# Side-chain requirements of a minibinder against cyclic pyranopterin monophosphate synthase

The target is a bacterial cyclic pyranopterin monophosphate synthase, an enzyme of molybdenum cofactor biosynthesis. Its binding site comprises two helices, the loop between them and the edge of a β-sheet.

Target sequence: MELSHVDENGAKMVDVGEKSATKRTAVARGEIKTKPETIILLTNKETPKGDVLNTARVAGIMAAKNTSSLIPMCHNVPLDNVKIEFEIGRDKVVVTATAVATYKTGVEMEALVAVSVASLTIYDMLKAVDKSMVIGEICLLKKEGGKSGIYERV

Starting binder, 65 residues: NPEVDAIVQIVYRNVKYAKELGIEDYTTTGVFDNEEDAEEFRRKIEKLLKEKGLSTKNVRVKLPQ

This is the structural model for those sequences.
Amino acid sequence: MELSHVDENGAKMVDVGEKSATKRTAVARGEIKTKPETIILLTNKETPKGDVLNTARVAGIMAAKNTSSLIPMCHNVPLDNVKIEFEIGRDKVVVTATAVATYKTGVEMEALVAVSVASLTIYDMLKAVDKSMVIGEICLLKKEGGKSGIYERV
Amino acid sequence: NPEVDAIVQIVYRNVKYAKELGIEDYTTTGVFDNEEDAEEFRRKIEKLLKEKGLSTKNVRVKLPQ
Repeated sequence: MELSHVDENGAKMVDVGEKSATKRTAVARGEIKTKPETIILLTNKETPKGDVLNTARVAGIMAAKNTSSLIPMCHNVPLDNVKIEFEIGRDKVVVTATAVATYKTGVEMEALVAVSVASLTIYDMLKAVDKSMVIGEICLLKKEGGKSGIYERV
Repeated sequence: NPEVDAIVQIVYRNVKYAKELGIEDYTTTGVFDNEEDAEEFRRKIEKLLKEKGLSTKNVRVKLPQ
């Protein structure tokens, strides 16, 4: 197996100059595991950072747009849309990000970065209350577009 | 039920501030261990959003898998 971002001198960007732009979609998901008390505190004024979820949504969207600055081998992809969705349970928050572009390479990294930064933002805003939170299970759920076809996590 | 009430307030604030920010393409879901809590959430969130002049279109309810 040969890695697409590696050559004899280490990491290298994939050359996309000859590729056609196509519609690309990727969905990523992650989870922040908390204490139940931490979820309850999101509802009241004891949370020092205010509205946690929309702050995280904006942070994730901004990070997705700036992915090439964070992930060195990623191309700069003009995104058509980034959507962030939350599921709130008694002791966790699930974050799902969908990235869409018309471009020569996929947007898996943009979706993963969006989830990661949204999750870190939730952590940062709640860490004074719960330092034991665990960000985990960050993964690609689905990708569409390009020549490699559709991926869906089972 | 303080756990349900907490999730109602989290989702309400999320819908409120999403509208203020002009964010329309999203969902926010309450997840509950049982049908009784899910129905309590549905009733309370619908009542609160209606009282505040906000739509329920972006809110979802589910039980764990």

All structures and binding effects described here are computed estimates, and none has been tested by experiment.

Initially, the binder's first helix lies across target Ile40, Leu42, Thr43, Leu53 and Ile88. The following loop passes target Arg57 and Lys83, and the binder's first strand pairs with the target's sheet at Phe86 and Ile88. Each mutant is made from the running best and compared with it.

## The first helix and its flanking contacts

The first mutant has valine in place of Arg13 and arginine in place of Lys62, and it seems to bind far less strongly than the starting design. Binder Arg13, on the first helix, donates a hydrogen bond to the backbone of target Leu42, while Lys62, on the second strand, forms a salt bridge with target Glu87. Valine cannot supply that hydrogen bond, but the mutant has no reliable pose, and the two effects cannot be separated.

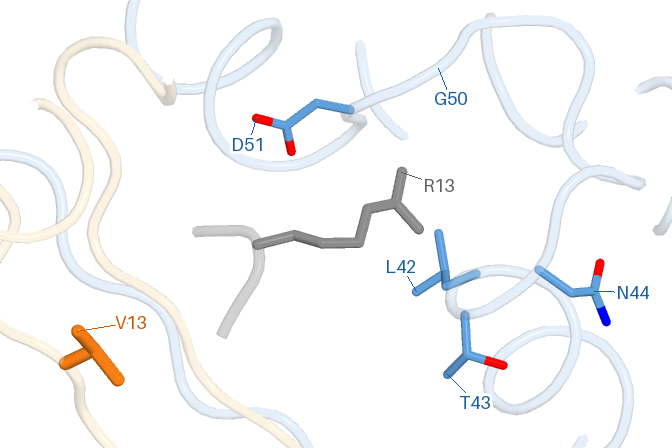
Valine in place of Arg13, overlaid on the earlier pose near target Leu42 and Thr43, with the old side chain gray, the new one orange and target residues blue. Each close-up shows one of several predicted models, with close polar atoms joined by dashes; the text counts only contacts that most of the models share.

After arginine is put in place of Glu3 and glutamine in place of Asp33, predicted affinity is much lower. Binder Glu3, early in the helix, rests against target Arg90, which the loop residue Asp33 only grazes. No dependable complex emerges. Removing both acids and adding a positive charge near an arginine is plausibly unfavorable.

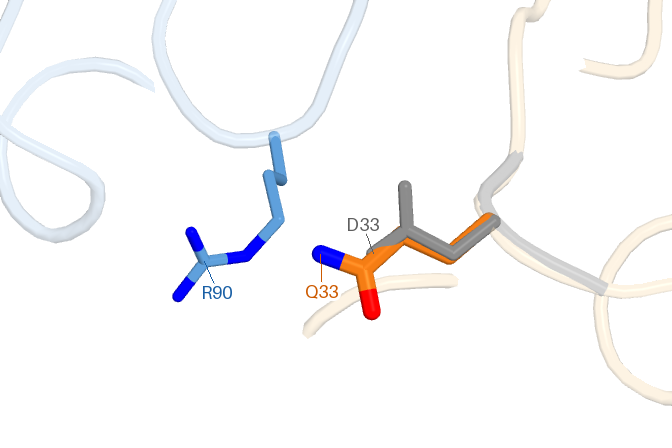
Glutamine in place of Asp33, overlaid on the earlier pose beside target Arg90.

When tyrosine is introduced in place of Gln9, binding should weaken greatly. The binder's glutamine lies against target Thr43, and a rigid aromatic ring may fit there less readily than a flexible polar chain. The mutant's placement is too uncertain to confirm this.

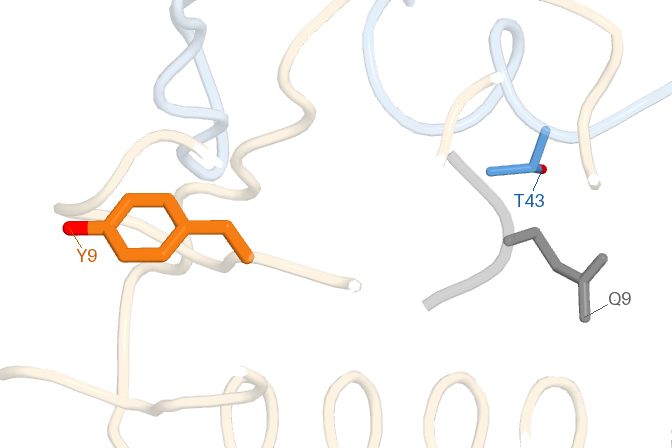
Tyrosine in place of Gln9, overlaid on the earlier pose beside target Thr43.

## The surface around target Arg57 and the sheet edge

On this prediction, aspartate in place of Asn14 together with asparagine in place of Thr27 would make binding stronger. Binder position 14 stays against target Leu53 but exchanges its hydrogen bonds to Asn54 for a salt bridge with Arg57. In the binder's loop, Asn27 hydrogen-bonds to target Glu85, as threonine did, but lacks the backbone pairing with Phe86. The new charge pair is an attractive explanation, although this mutant alone cannot establish it. Both swaps enter the running best.

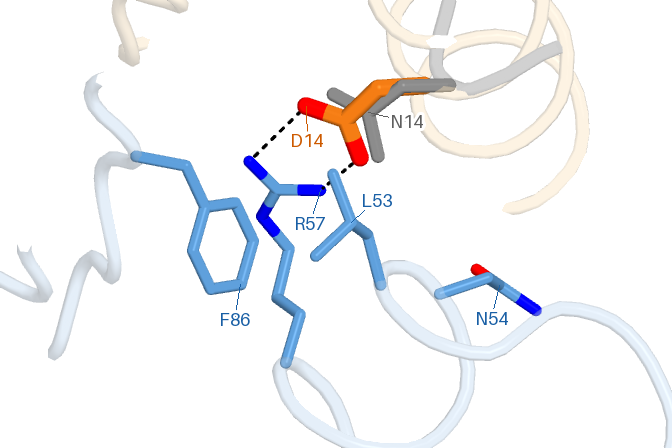
Aspartate in place of Asn14, with target Leu53, Asn54 and Arg57.

With arginine in place of Lys62 as the only swap, affinity will probably decrease. Either side chain forms the salt bridge with target Glu87, and binder Ala6 even gains contact with target Thr43. The contacts do not explain the loss, but conserving charge evidently does not guarantee an equivalent design.

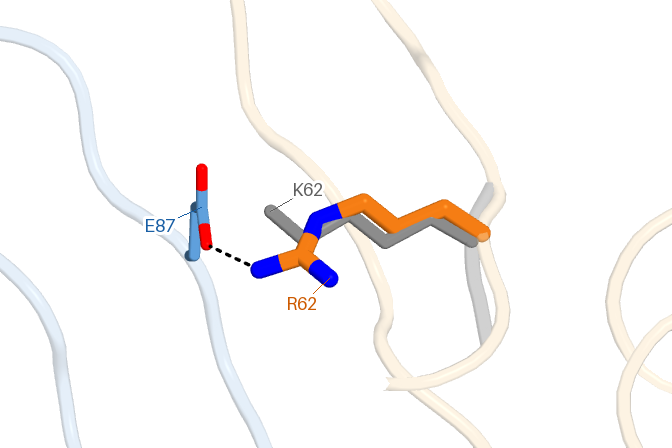
Arginine in place of Lys62, beside target Glu87.

For this binder, proline in place of Tyr26 is predicted to hinder binding severely. The tyrosine lies against target Arg57, and the mutant finds no convincing pose. Proline removes the aromatic surface and constrains the backbone, which may distort the binder's loop as it approaches the target's sheet.

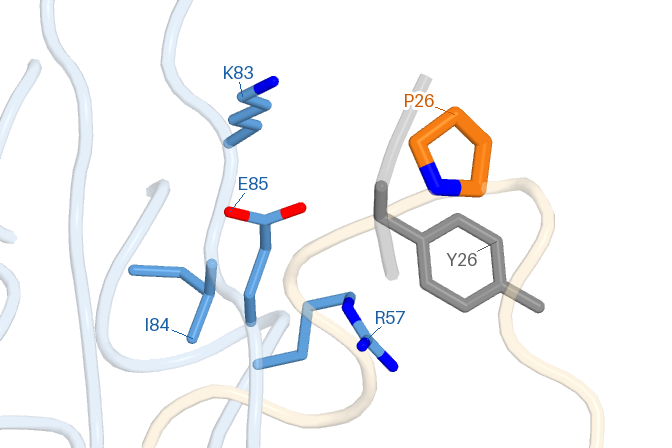
Proline in place of Tyr26, overlaid on the earlier pose near target Arg57 and Lys83.

It seems that the mutant with tyrosine in place of Asp14 binds far less strongly than the running best. The ring touches target Leu53, Asn54 and Phe86, but the salt bridge with Arg57 disappears. Broader packing apparently cannot replace a complementary charge here.

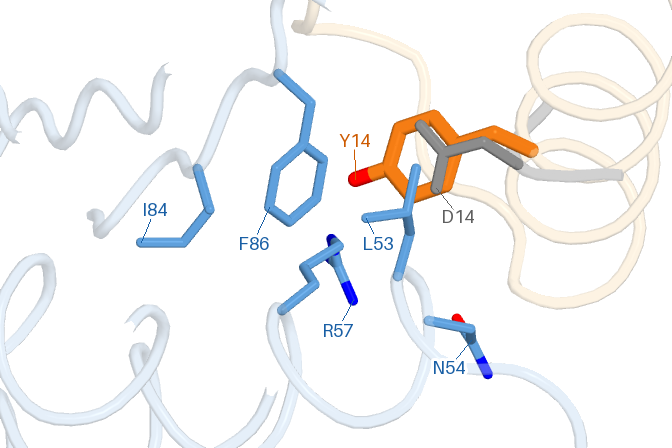
Tyrosine in place of Asp14, among target Leu53, Asn54, Arg57 and Phe86.

## Along the helix, from target Ile40 to Arg57

After the introduction of arginine in place of Pro2, computed affinity is higher. The proline, at the start of the binder's helix, has no persistent contact with the target, whereas arginine reaches target Ile40. Its long aliphatic stem may cover that hydrophobic side chain while leaving the charged tip in water. Arg2 is carried forward.

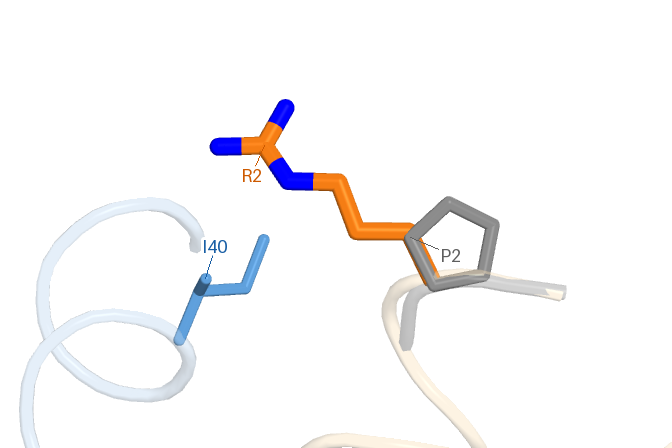
Arginine in place of Pro2, beside target Ile40.

When glutamate in place of Arg13 is combined with serine in place of Asp25, binding should weaken sharply. In the running best, binder Arg13 lies against target Thr43, hydrogen-bonds to its backbone and forms a salt bridge with Glu46. Glutamate instead brings a negative charge close to target Asp51. In the binder's loop, serine gives up the salt bridge with target Lys83 and scarcely reaches it. Either change could be costly, and a new salt bridge between binder Glu3 and target Arg90 does not compensate.

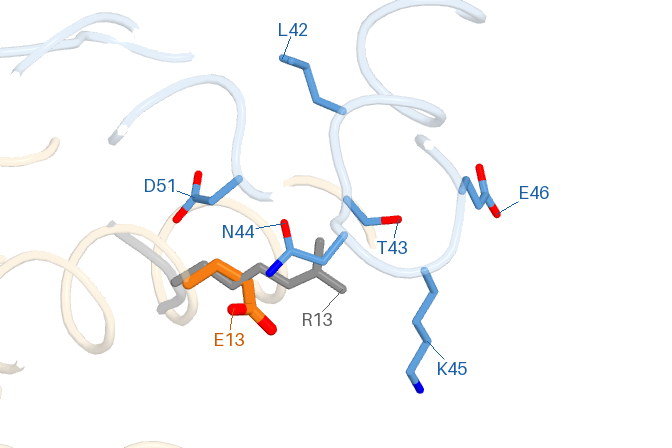
Glutamate in place of Arg13, near target Thr43, Glu46 and Asp51.

On this prediction, asparagine in place of Asp14 would make binding much weaker. This reversal nearly preserves the side chain's shape but removes the charge that pairs with target Arg57, and a well-defined pose is lost. The starting design accommodates asparagine, so the size of the penalty may depend on the swaps adopted since. In the present background, the carboxylate appears essential.

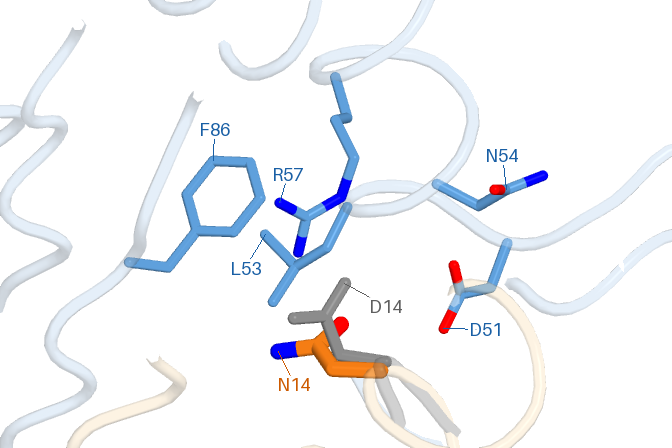
Asparagine in place of Asp14, overlaid on the earlier pose near target Leu53, Asn54 and Arg57.

With tyrosine in place of Arg13 and glutamine in place of Tyr17, affinity will probably fall steeply. These binder positions lie a helical turn apart and share target Glu46: Arg13 pairs with its charge, while Tyr17 hydrogen-bonds to it and also lies against Asp51 and Asn54. The mutant cannot be placed reliably, perhaps because both attachments to this acidic loop are disturbed at once.

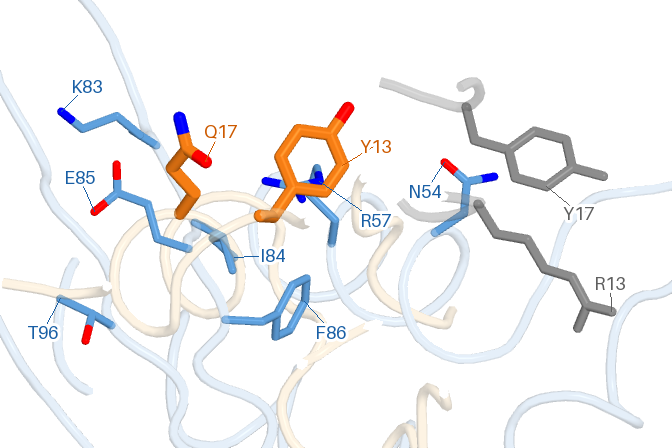
Tyrosine in place of Arg13 and glutamine in place of Tyr17, overlaid on the earlier pose, with target residues including Asn54, Arg57 and Phe86.

For this binder, valine in place of Glu3 with glycine in place of Ile23 is expected to hinder binding. Valine still touches target Arg90, but glycine loses the isoleucine's contact with target Arg57. Binder Asp25 also loses its salt bridge with target Lys83, although Lys62 packs against target Glu87. Glycine may loosen the binder's loop, but the lost acid at position 3 could also contribute.

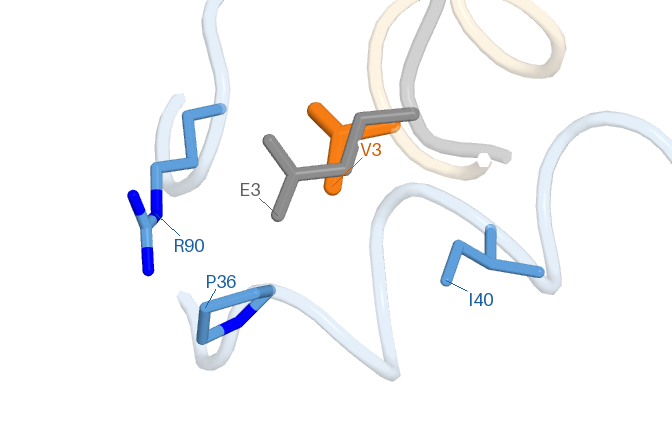
Valine in place of Glu3, with target Pro36, Ile40 and Arg90.

It seems that the mutant with aspartate in place of Glu3 binds about as strongly as the running best. The shorter acid keeps contact with target Arg90 and forms a salt bridge with it. However, binder Asp33 loses its own bridge to that arginine, and Arg13 no longer packs against target Thr43. These changes may cancel, and Glu3 is retained.

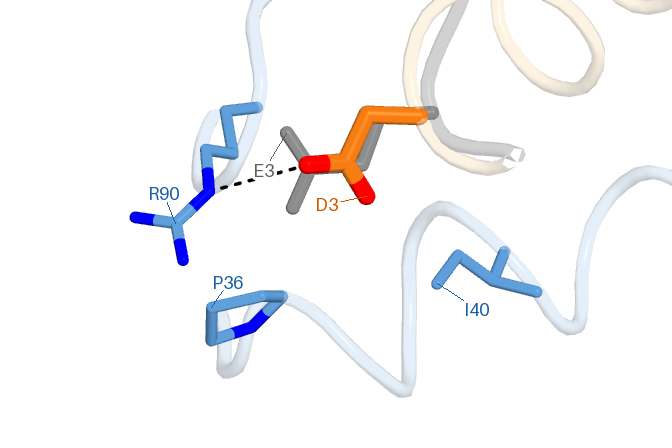
Aspartate in place of Glu3, with target Pro36, Ile40 and Arg90.

After lysine is put in place of Arg13 and tryptophan in place of Asp14, predicted affinity is far lower. No trustworthy pose remains. Lysine keeps the charge facing target Glu46 but has less hydrogen-bonding capacity, while tryptophan adds bulk and cannot form the salt bridge with target Arg57. The other replacements of Asp14 suggest that tryptophan could suffice for the loss, so lysine's own effect is unresolved.

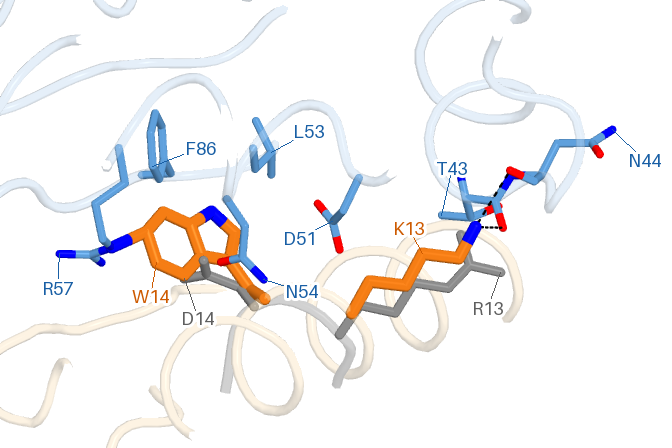
Lysine in place of Arg13 and tryptophan in place of Asp14, near target Thr43, Leu53 and Arg57.

## The paired strands and the interface margins

When phenylalanine in place of Tyr26 is combined with isoleucine in place of Val31, binding should strengthen. The ring in the binder's loop stays against target Lys83 but leaves Arg57. On the binder's first strand, isoleucine preserves the backbone pairing and packing with target Ile88 and extends to Glu87. It is β-branched like valine, so it plausibly adds surface while still suiting a strand. Elsewhere, binder Glu3 gains a salt bridge with target Arg90, and Asn27 loses a hydrogen bond to target Glu85. Neither swap can be credited separately, and both join the running best.

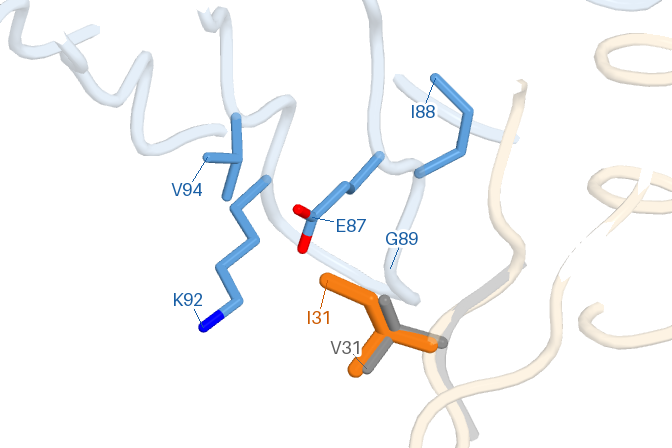
Isoleucine in place of Val31, beside target Glu87, Ile88 and Gly89.

On this prediction, arginine in place of Gln9 with leucine in place of Ile31 would make binding far weaker. The mutant has no well-supported pose. Arginine adds length and charge against target Thr43, while leucine removes the β-branching beside target Glu87 and Ile88. Either could upset the fit.

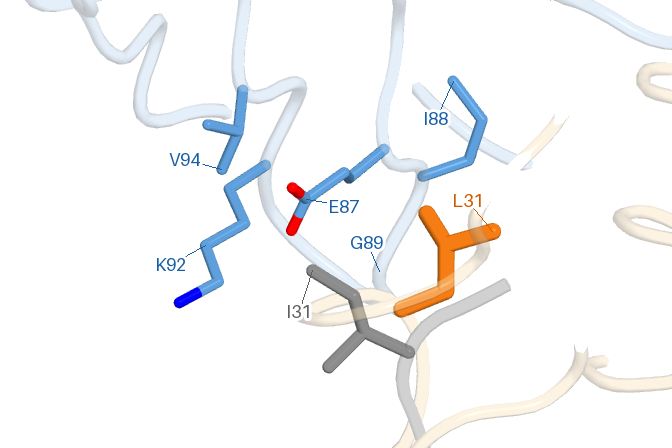
Leucine in place of Ile31, overlaid on the earlier pose beside target Glu87 and Ile88.

With proline in place of Arg2 and alanine in place of Val11, affinity will probably stay about the same. Proline gives up the contact with target Ile40, and alanine loses a marginal one between the binder's helix and target Ile88. Given arginine's earlier benefit, either alanine compensates or Arg2 matters less in this background; the contacts do not settle which. The running best is unchanged.

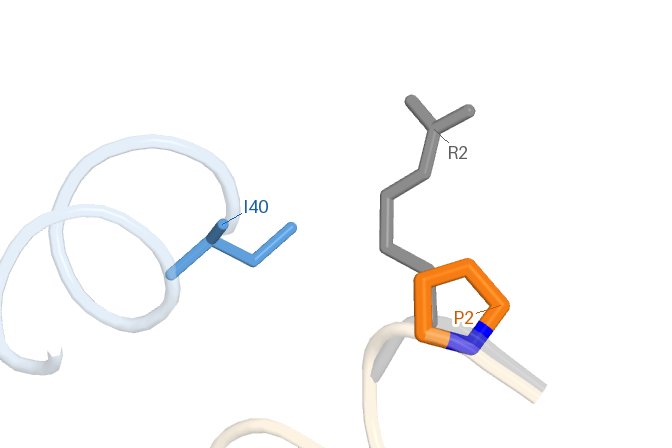
Proline in place of Arg2, beside target Ile40.

For this binder, methionine in place of Tyr17 with arginine in place of Lys62 is predicted to hinder binding. Methionine touches target Asn54 but loses the hydrogen bond to Glu46 and the packing against Glu46 and Asp51. Arg62 retains the salt bridge with target Glu87 while approaching the like charge of Lys92. Binder Ile10 and Phe26 also lose contact with target Leu53 and Lys83, respectively. Because Arg62 is unfavorable by itself, methionine's share is uncertain.

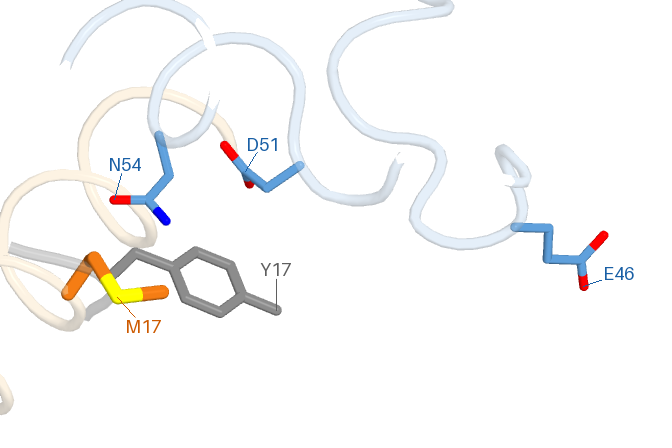
Methionine in place of Tyr17, with target Glu46, Asp51 and Asn54.

## What the target asks of a binder

The best design overall carries Arg2, Asp14, Phe26, Asn27 and Ile31. Its interface is modeled with confidence, and it is predicted to bind far better than the starting design.

Final sequence: NREVDAIVQIVYRDVKYAKELGIEDFNTTGIFDNEEDAEEFRRKIEKLLKEKGLSTKNVRVKLPQ

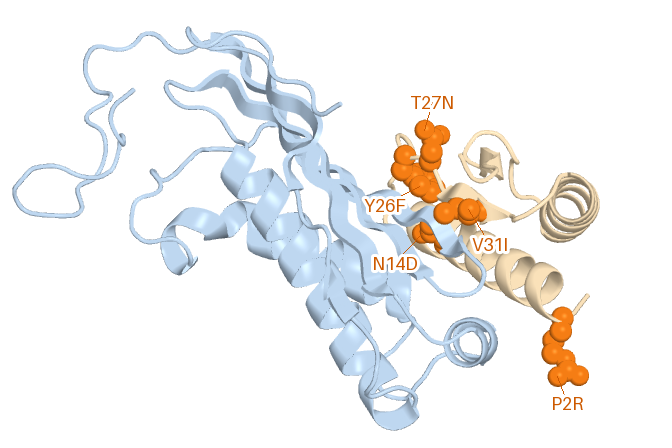
The final complex, with the target pale blue, the binder pale orange and side chains that differ from the start shown as orange spheres.

The predictions favor a hydrophobic center bordered by matched charges. Binder Ile7 and Ile10, never varied, cover the patch that includes target Ile39, Leu42, Leu53 and Ile88. Binder Thr29 and Ile31 extend the target's sheet through Phe86 and Ile88, and a β-branched residue appears to suit position 31.

The clearest preference is for aspartate at binder position 14, opposite target Arg57. With less direct support, the predictions favor Arg13 and Tyr17 against the target's Leu42 to Asn54 stretch, an aromatic ring at 26 and an acid at 25 beside target Lys83, and either acid at 3 near target Arg90. Lysine is preferred at 62, facing target Glu87, while the benefit of Arg2 may depend on context.

The swaps to avoid, on these predictions, are neutral or aromatic replacements of Asp14, tyrosine at 9, proline at 26 and arginine at 62. Replacing Arg13, shortening Ile23 to glycine and placing a positive charge at 3 also look unfavorable, although each is seen only alongside another swap.